Engineer: The target is a response regulatory domain-containing protein from Sphingomonadales: MARSTAYDRPTVLVVEDEFIIALDLSETVKDLGYALEGPFPDKKRALASIRGGMPDCAILDIQTSDGEVYPLADELVEAGVPIIFHSGHVPPEEVRSRYPDAVACSKPCPPDQLIEVLQEAVARAHAE

The starting design is an 83-residue minibinder: NKVLREFLSHGRYYSYYFNRLLKKFSARKIIELTKAWQAGNTDLDLEPDEIDEEGNSPELISEAMSLIMAKSPKFQSLLRRLQ

This is the structural model for those sequences.
């Protein structure tokens, strides 16, 4: 019991309302050996989930079924959680200004690129 | 037409992701997961199943793609705007 927690797998939050994309993202997270938080179709469910503990990194769609993801993203930034935006469009200038440390990957994000940004974000979250 | 370009581009996204998923999941499993997702189930069984002939018939593959597209919020929104 305690030995399985000598080191915890990094946890990655996934928020995406398109199921086929959500499942693909989830498989990428699992393939890297990370723990998955989600996938969630909306920010409401994701907000409820992080109350039980913050993830080490988050992959977020900018627009979900219950609106823009910014309330969730703001809480994650305040907690120091790296954000990867996975969006069908290049994030607008105001998104880049609001989240200057976030990384963006446009749909469909090449698997190699997504893996690279995930590993860098997780490494950054654990360097402290 | 901007809406039409978005619609066609979104369709190409689905082919890309669907082909990747068929390397990990049978069409039958994809149908099961899609139905669970629609029902609001947040505790999905994401373990890959055995990919066999019964789970990947052309009929099931076609059904899986149709179900995913019918339940896609973005695809359905774009489709409505084209009418």
């Amino acid at each position: 019991m305690a030995r399985s927690t000598a080191y915890d797998r990094p946890t990655v939050l996934v928020v995406e309302d398109e199921f086929i994309i959500a499942l693909d993202l989830s498989e990428t997270v699992k393939d890297l050996g990370y723990a998955l938080e989600g996938p969630f179709p909306d920010k409401k469910r994701a907000l409820a989930s992080i109350r039980g503990g913050m993830p080490d990194c988050a992959i977020l769609d900018i627009q979900t079924s219950d609106g823009e993801v910014y309330p969730l993203a703001d809480e994650l930034v305040e907690a120091g959680v790296p954000i990867i935006f996975h969006s069908g469009h290049v994030p607008p200038e105001e998104v880049r200004s609001r989240y200057p440390d976030a990384v963006a990957c446009s749909k469909p994000c090449p698997p190699d690129q997504l893996i690279e940004v995930l590993q860098e974000a997780v490494a950054r979250a654990h360097a402290e | 037409n901007k809406v039409l370009r978005e619609f066609l581009s979104h369709g190409r996204y689905y082919s890309y992701y669907f082909n990747r998923l068929l390397k990990k999941f049978s069409a039958r499993k994809i149908i099961e997961l899609t139905k669970a997702w629609q029902a609001g189930n947040t505790d999905l069984d994401l373990e890959p199943d055995e990919i066999d002939e019964e789970g990947n018939s052309p009929e099931l593959i076609s059904e899986a793609m149709s179900l995913i597209m019918a339940k896609s919020p973005k695809f359905q929104s774009l489709l409505r705007r084209l009418q």

How does it sit?

Analyst: The structures and binding effects, however plausible, are computed rather than measured. The binder's first helix lays Y17 and L21 against target I20, while R20 and K24 form salt bridges with target D24 and D31. Its second helix covers target F19 with L33 and W37. Binder Y14, S72 and the K74 backbone hydrogen-bond to target E18.

Engineer: Does the binder mutant with L21->F and L46->Y outperform the start?

Analyst: No, it is predicted to underperform. F21 keeps the same target neighbours, but Y46, in a loop, loses the backbone hydrogen bond and packing with target K30. That may be the cost, though neither replacement is isolated.

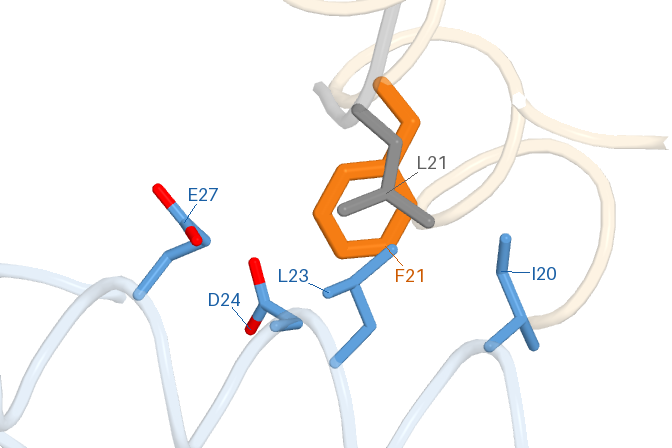
L21->F beside target I20, L23, D24 and E27, with the old side chain gray, the new one orange and target residues blue. Dashes in these pictures mark polar contacts in a single prediction; the text follows the consensus of the predictions, so the two can differ.

Engineer: Is L21->W with W37->Y harmful or helpful?

Analyst: Harmful, by prediction, so the start stays. W21 additionally reaches target E27, and Y37 hydrogen-bonds to the target backbone at E16 and F40. However, binder K24 loses its salt bridge with target D31, so the new contacts may come at the expense of existing ones.

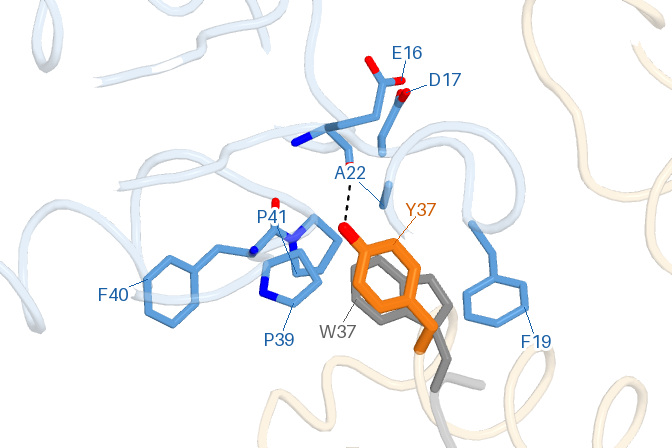
W37->Y among target E16, F19, P39, F40 and P41.

Engineer: Is Y14->L worth synthesizing for tighter binding?

Analyst: Likely yes: predicted binding is far better, making this the best design so far. Leucine gives up the hydrogen bond to target E18 and only grazes target I20. Meanwhile, binder H10 bonds to target E18, and binder Y17 to target H86. The smaller side chain may let the first helix settle better.

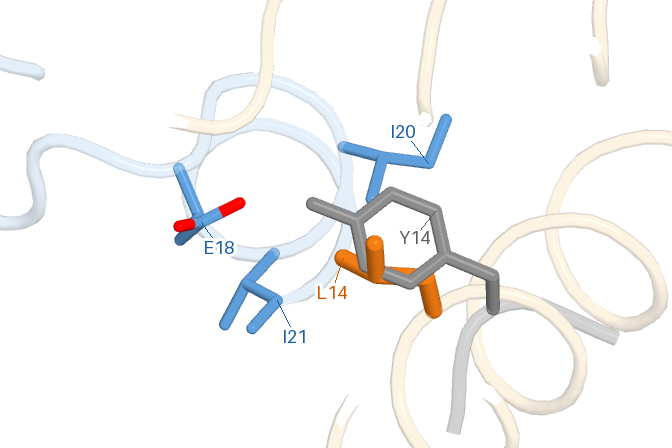
Y14->L near target E18, I20 and I21.

Engineer: How would you classify L14->Y with P73->R?

Analyst: Strongly affinity-reducing in the predictions. R73 forms a salt bridge with target D17, but binder H10 and Y17 lose their new hydrogen bonds. That fits tyrosine being unfavorable at 14, although R73 may contribute. L14 stays.

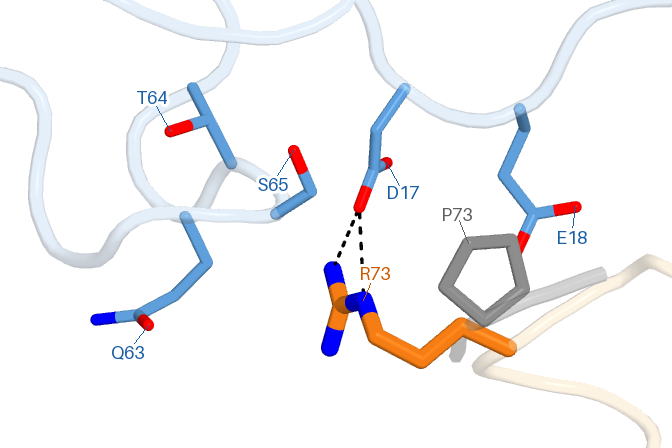
P73->R near target D17 and E18.

Engineer: True or false: Y13->S with K24->R favors binding over the best design so far.

Analyst: False; computed binding is about the same, and neither is kept. Serine largely gives up packing against target K107 and P108, while R24 preserves the salt bridges to target E27 and D31. The ring at 13 seems dispensable.

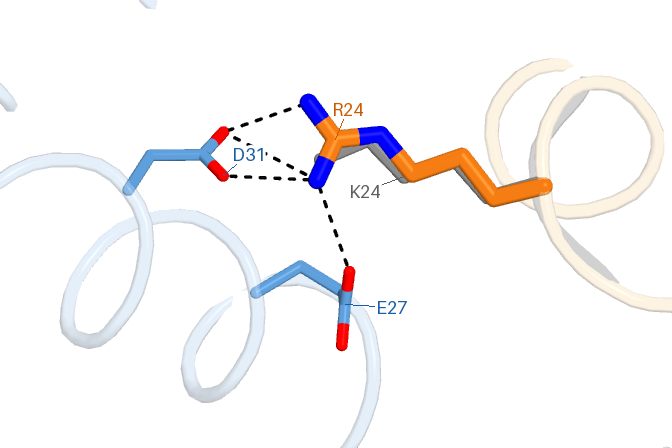
K24->R beside target E27 and D31.

Engineer: Does H10->Y with L33->A outperform the best design so far?

Analyst: No, it is expected to bind worse. Y10 still hydrogen-bonds to target E18 but stops packing against it, and A33 still touches target F19. Binder L46 also loses contact with target K30 and P39. Either replacement could be responsible.

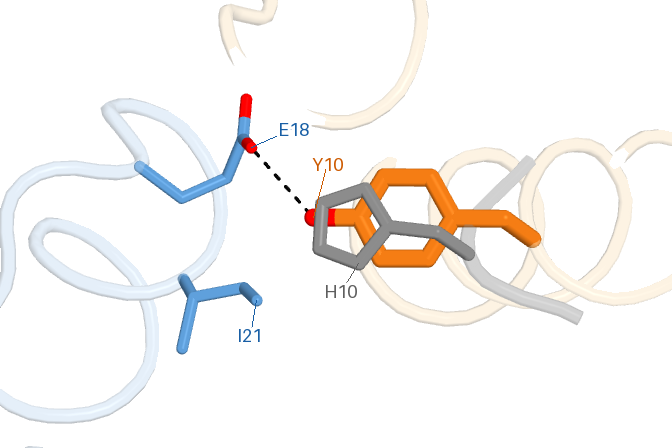
H10->Y near target E18 and I21.

Engineer: Does L14->R with L33->F help or harm?

Analyst: It harms predicted binding greatly. R14 forms a salt bridge with target E18 and F33 stays on target F19, but binder Y17 and K74 lose hydrogen bonds to target H86 and E18. Like tyrosine, arginine may be too large at 14, though F33 could share the blame.

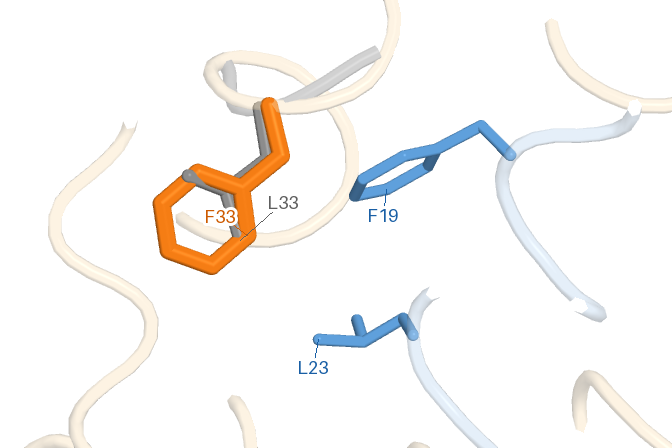
L33->F beside target F19 and L23.

Engineer: Is Y16->Q with Y17->R worth making?

Analyst: Probably not; modelled binding looks unchanged. Both positions leave target P108, and position 17 also leaves target I20, I21 and H86. A new salt bridge from R17 to target D24 may compensate.

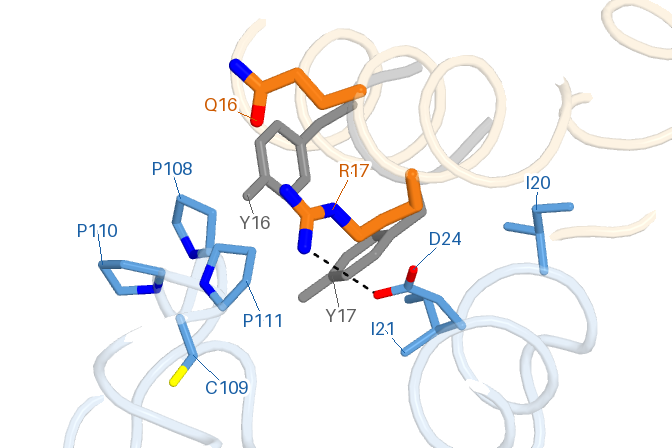
Y16->Q and Y17->R near target I20, I21, D24 and P108.

Engineer: Is Y13->K with L21->M affinity-enhancing, affinity-reducing or neutral?

Analyst: Affinity-enhancing, by prediction, and both carry forward. K13 keeps the packing against target K107 and P108 and hydrogen-bonds to the backbone of target G88. Flexible M21 retains leucine's contacts and extends to target E27. Their contributions cannot be separated.

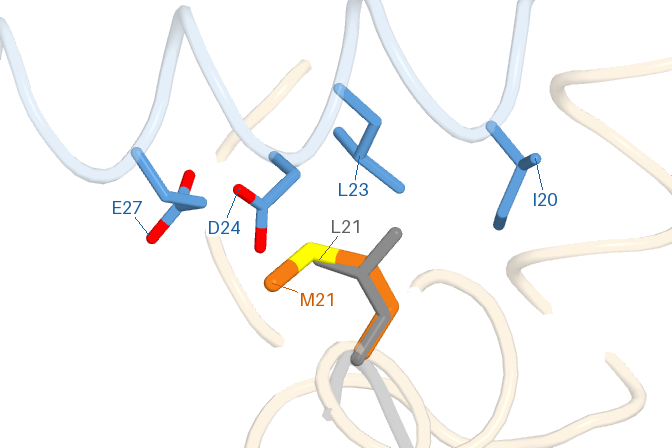
L21->M among target I20, L23, D24 and E27.

Engineer: True or false: L46->V favors binding.

Analyst: False; predicted binding is essentially unaffected, so L46 stays. The shorter valine loses target P39 but keeps the hydrogen bond to target K30, which uses the binder's backbone.

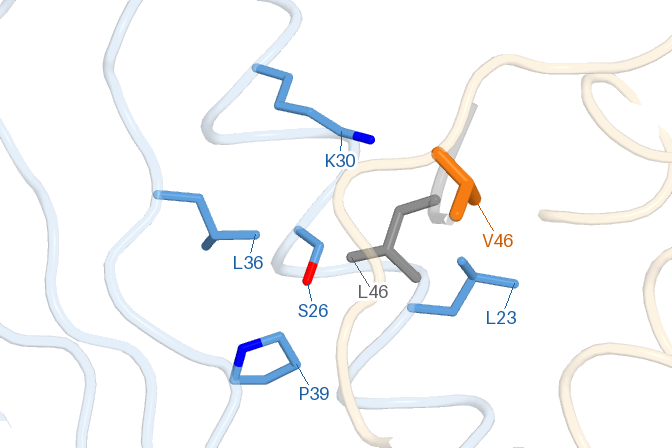
L46->V near target K30 and P39.

Engineer: Does K24->R with E59->S beat the best design so far?

Analyst: No, computed performance is on par. Arginine makes the same salt bridges to target E27 and D31, and position 59, in the third helix, has no lasting target contact either way.

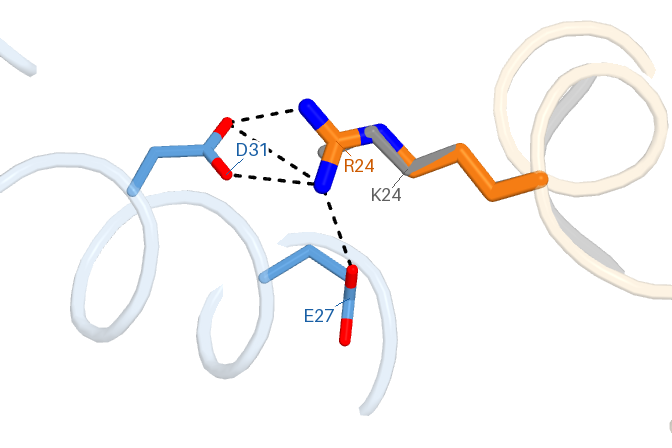
K24->R with target E27 and D31.

Engineer: Is L33->E harmful or helpful?

Analyst: Neither, the predictions suggest. Glutamate still rests against target F19, perhaps through the nonpolar part of its side chain. L33 stays.

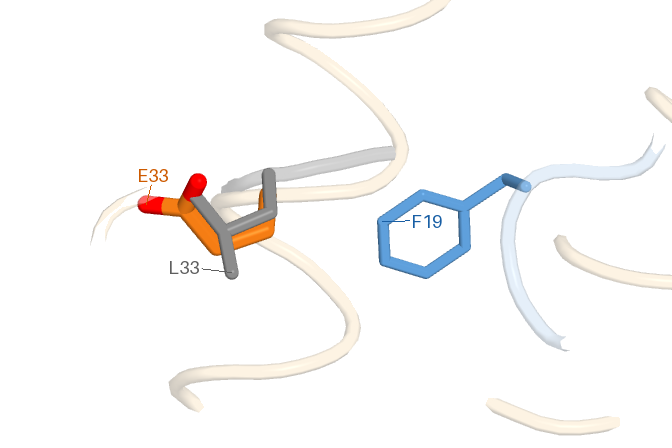
L33->E beside target F19.

Engineer: Is F25->T with S72->R worth synthesizing?

Analyst: No, it is predicted to bind far worse. Threonine loses the ring's packing against target L23 and E27, and neighbouring binder K24 loses its bridge to E27. R72 trades serine's hydrogen bond to target E18 for a salt bridge. Lost packing, added bulk at 72, or both could explain it.

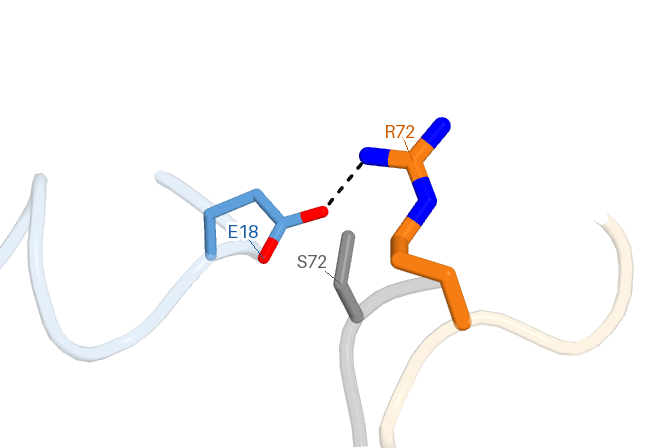
S72->R beside target E18.

Engineer: How would you classify K13->R?

Analyst: Neutral for predicted affinity, and not kept. The hydrogen bond moves from the backbone of target G88 to that of K107, and contact with target P108 goes, apparently an even trade.

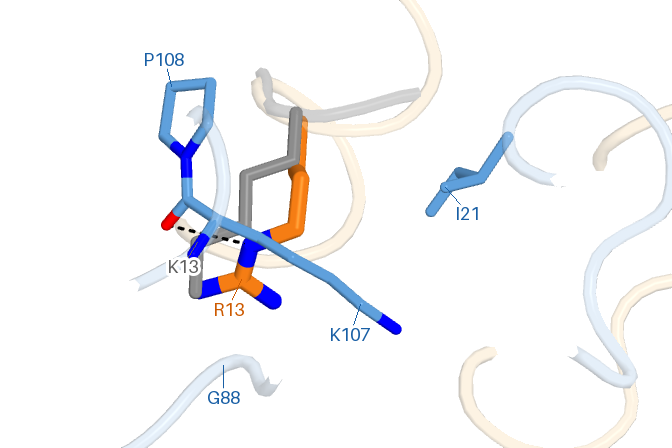
K13->R near target G88, K107 and P108.

Engineer: True or false: K24->R alone favors binding.

Analyst: False; modelled binding holds level. Both side chains pair with target E27 and D31, suggesting that either positive residue suits this acidic patch.

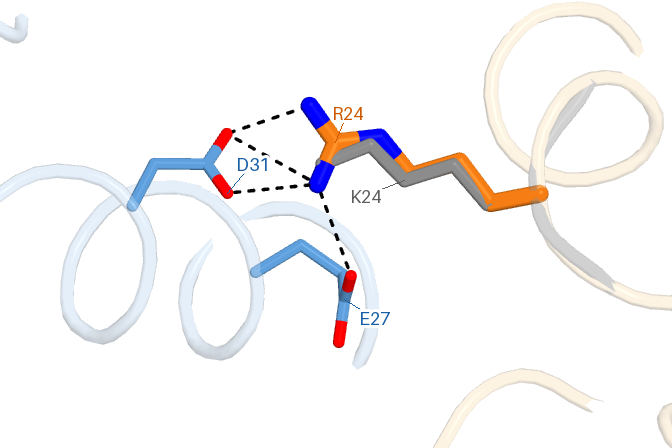
K24->R next to target E27 and D31.

Engineer: Does K74->Y outperform the best design so far?

Analyst: No, it is predicted to be on par. Tyrosine loses salt bridges to target D17 and D61 but removes a positive charge near target K107, which may offset that. The backbone hydrogen bond to target E18 survives.

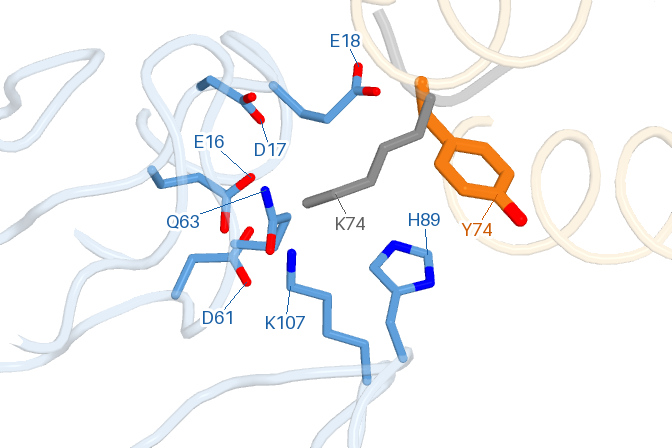
K74->Y among target D17, E18, D61 and K107.

Engineer: Is K13->L with F75->M harmful or helpful?

Analyst: Helpful, by prediction, and both are kept. L13 loses the bond to target G88 but still lies against target K107 and P108, while position 75 only brushes target E18 before and after. Binder L14 now packs against target E18 and I21, and binder K74 loses both its salt bridges and its repulsion from target K107. Closer packing may explain the gain, but neither replacement can be credited alone.

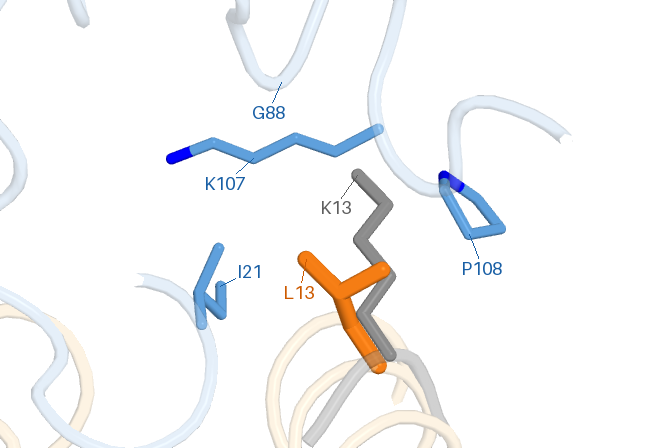
K13->L near target I21, G88, K107 and P108.

Engineer: Is R20->E with I68->F worth making?

Analyst: No, it is expected to bind worse. E20 loses the salt bridge to target D24 and contact with target P111, while F68 stays against target I20. Reversing a charge that faces an acidic surface is the likelier cause, though it is not isolated.

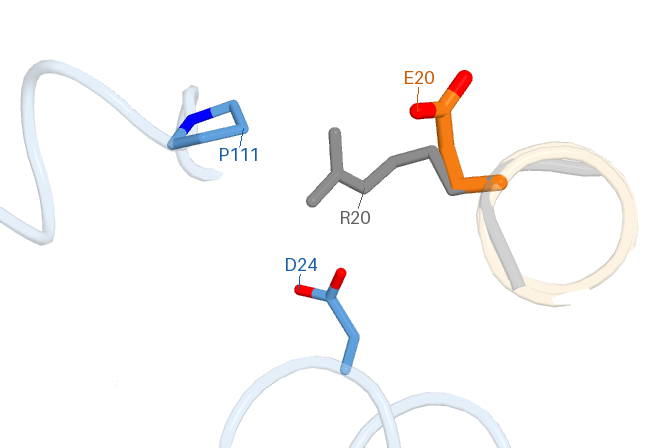
R20->E near target D24 and P111.

Engineer: Which design ranks highest overall?

Analyst: The one carrying Y13->L, Y14->L, L21->M and F75->M relative to the start. Its predicted binding is far better, with a confidently modelled interface. Its sequence is: NKVLREFLSHGRLLSYYFNRMLKKFSARKIIELTKAWQAGNTDLDLEPDEIDEEGNSPELISEAMSLIMAKSPKMQSLLRRLQ

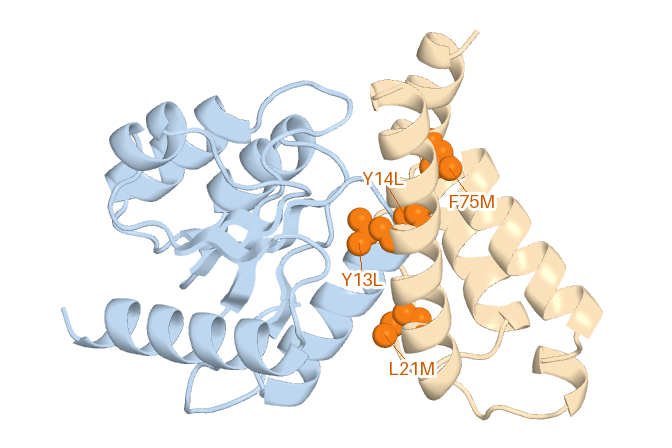
The final complex, with the target pale blue, the binder pale orange and side chains that differ from the start as orange spheres.

Engineer: What does this target want from a binder?

Analyst: The predictions favor nonpolar cover over target F19, I20, I21 and L23, supplied by binder L14, Y17, F18, M21, F25 and W37. Leucine over tyrosine at 14 is the clearest preference; L13, M21 and M75 are supported only through paired replacements.

They also favor positive side chains at binder 20 and 24, facing target D24, E27 and D31, and hydrogen bonds to target E18 from binder H10, S72 and the K74 backbone. Binder positions 13, 33, 46 and 74 tolerate some variety.

They disfavor tyrosine at 14 and, on paired evidence only, arginine at 14 or 72, aromatic rings at 21, threonine at 25 and glutamate at 20. An extra salt bridge is no guarantee: every mutant placing a new arginine against target D17 or E18 is predicted to bind far worse.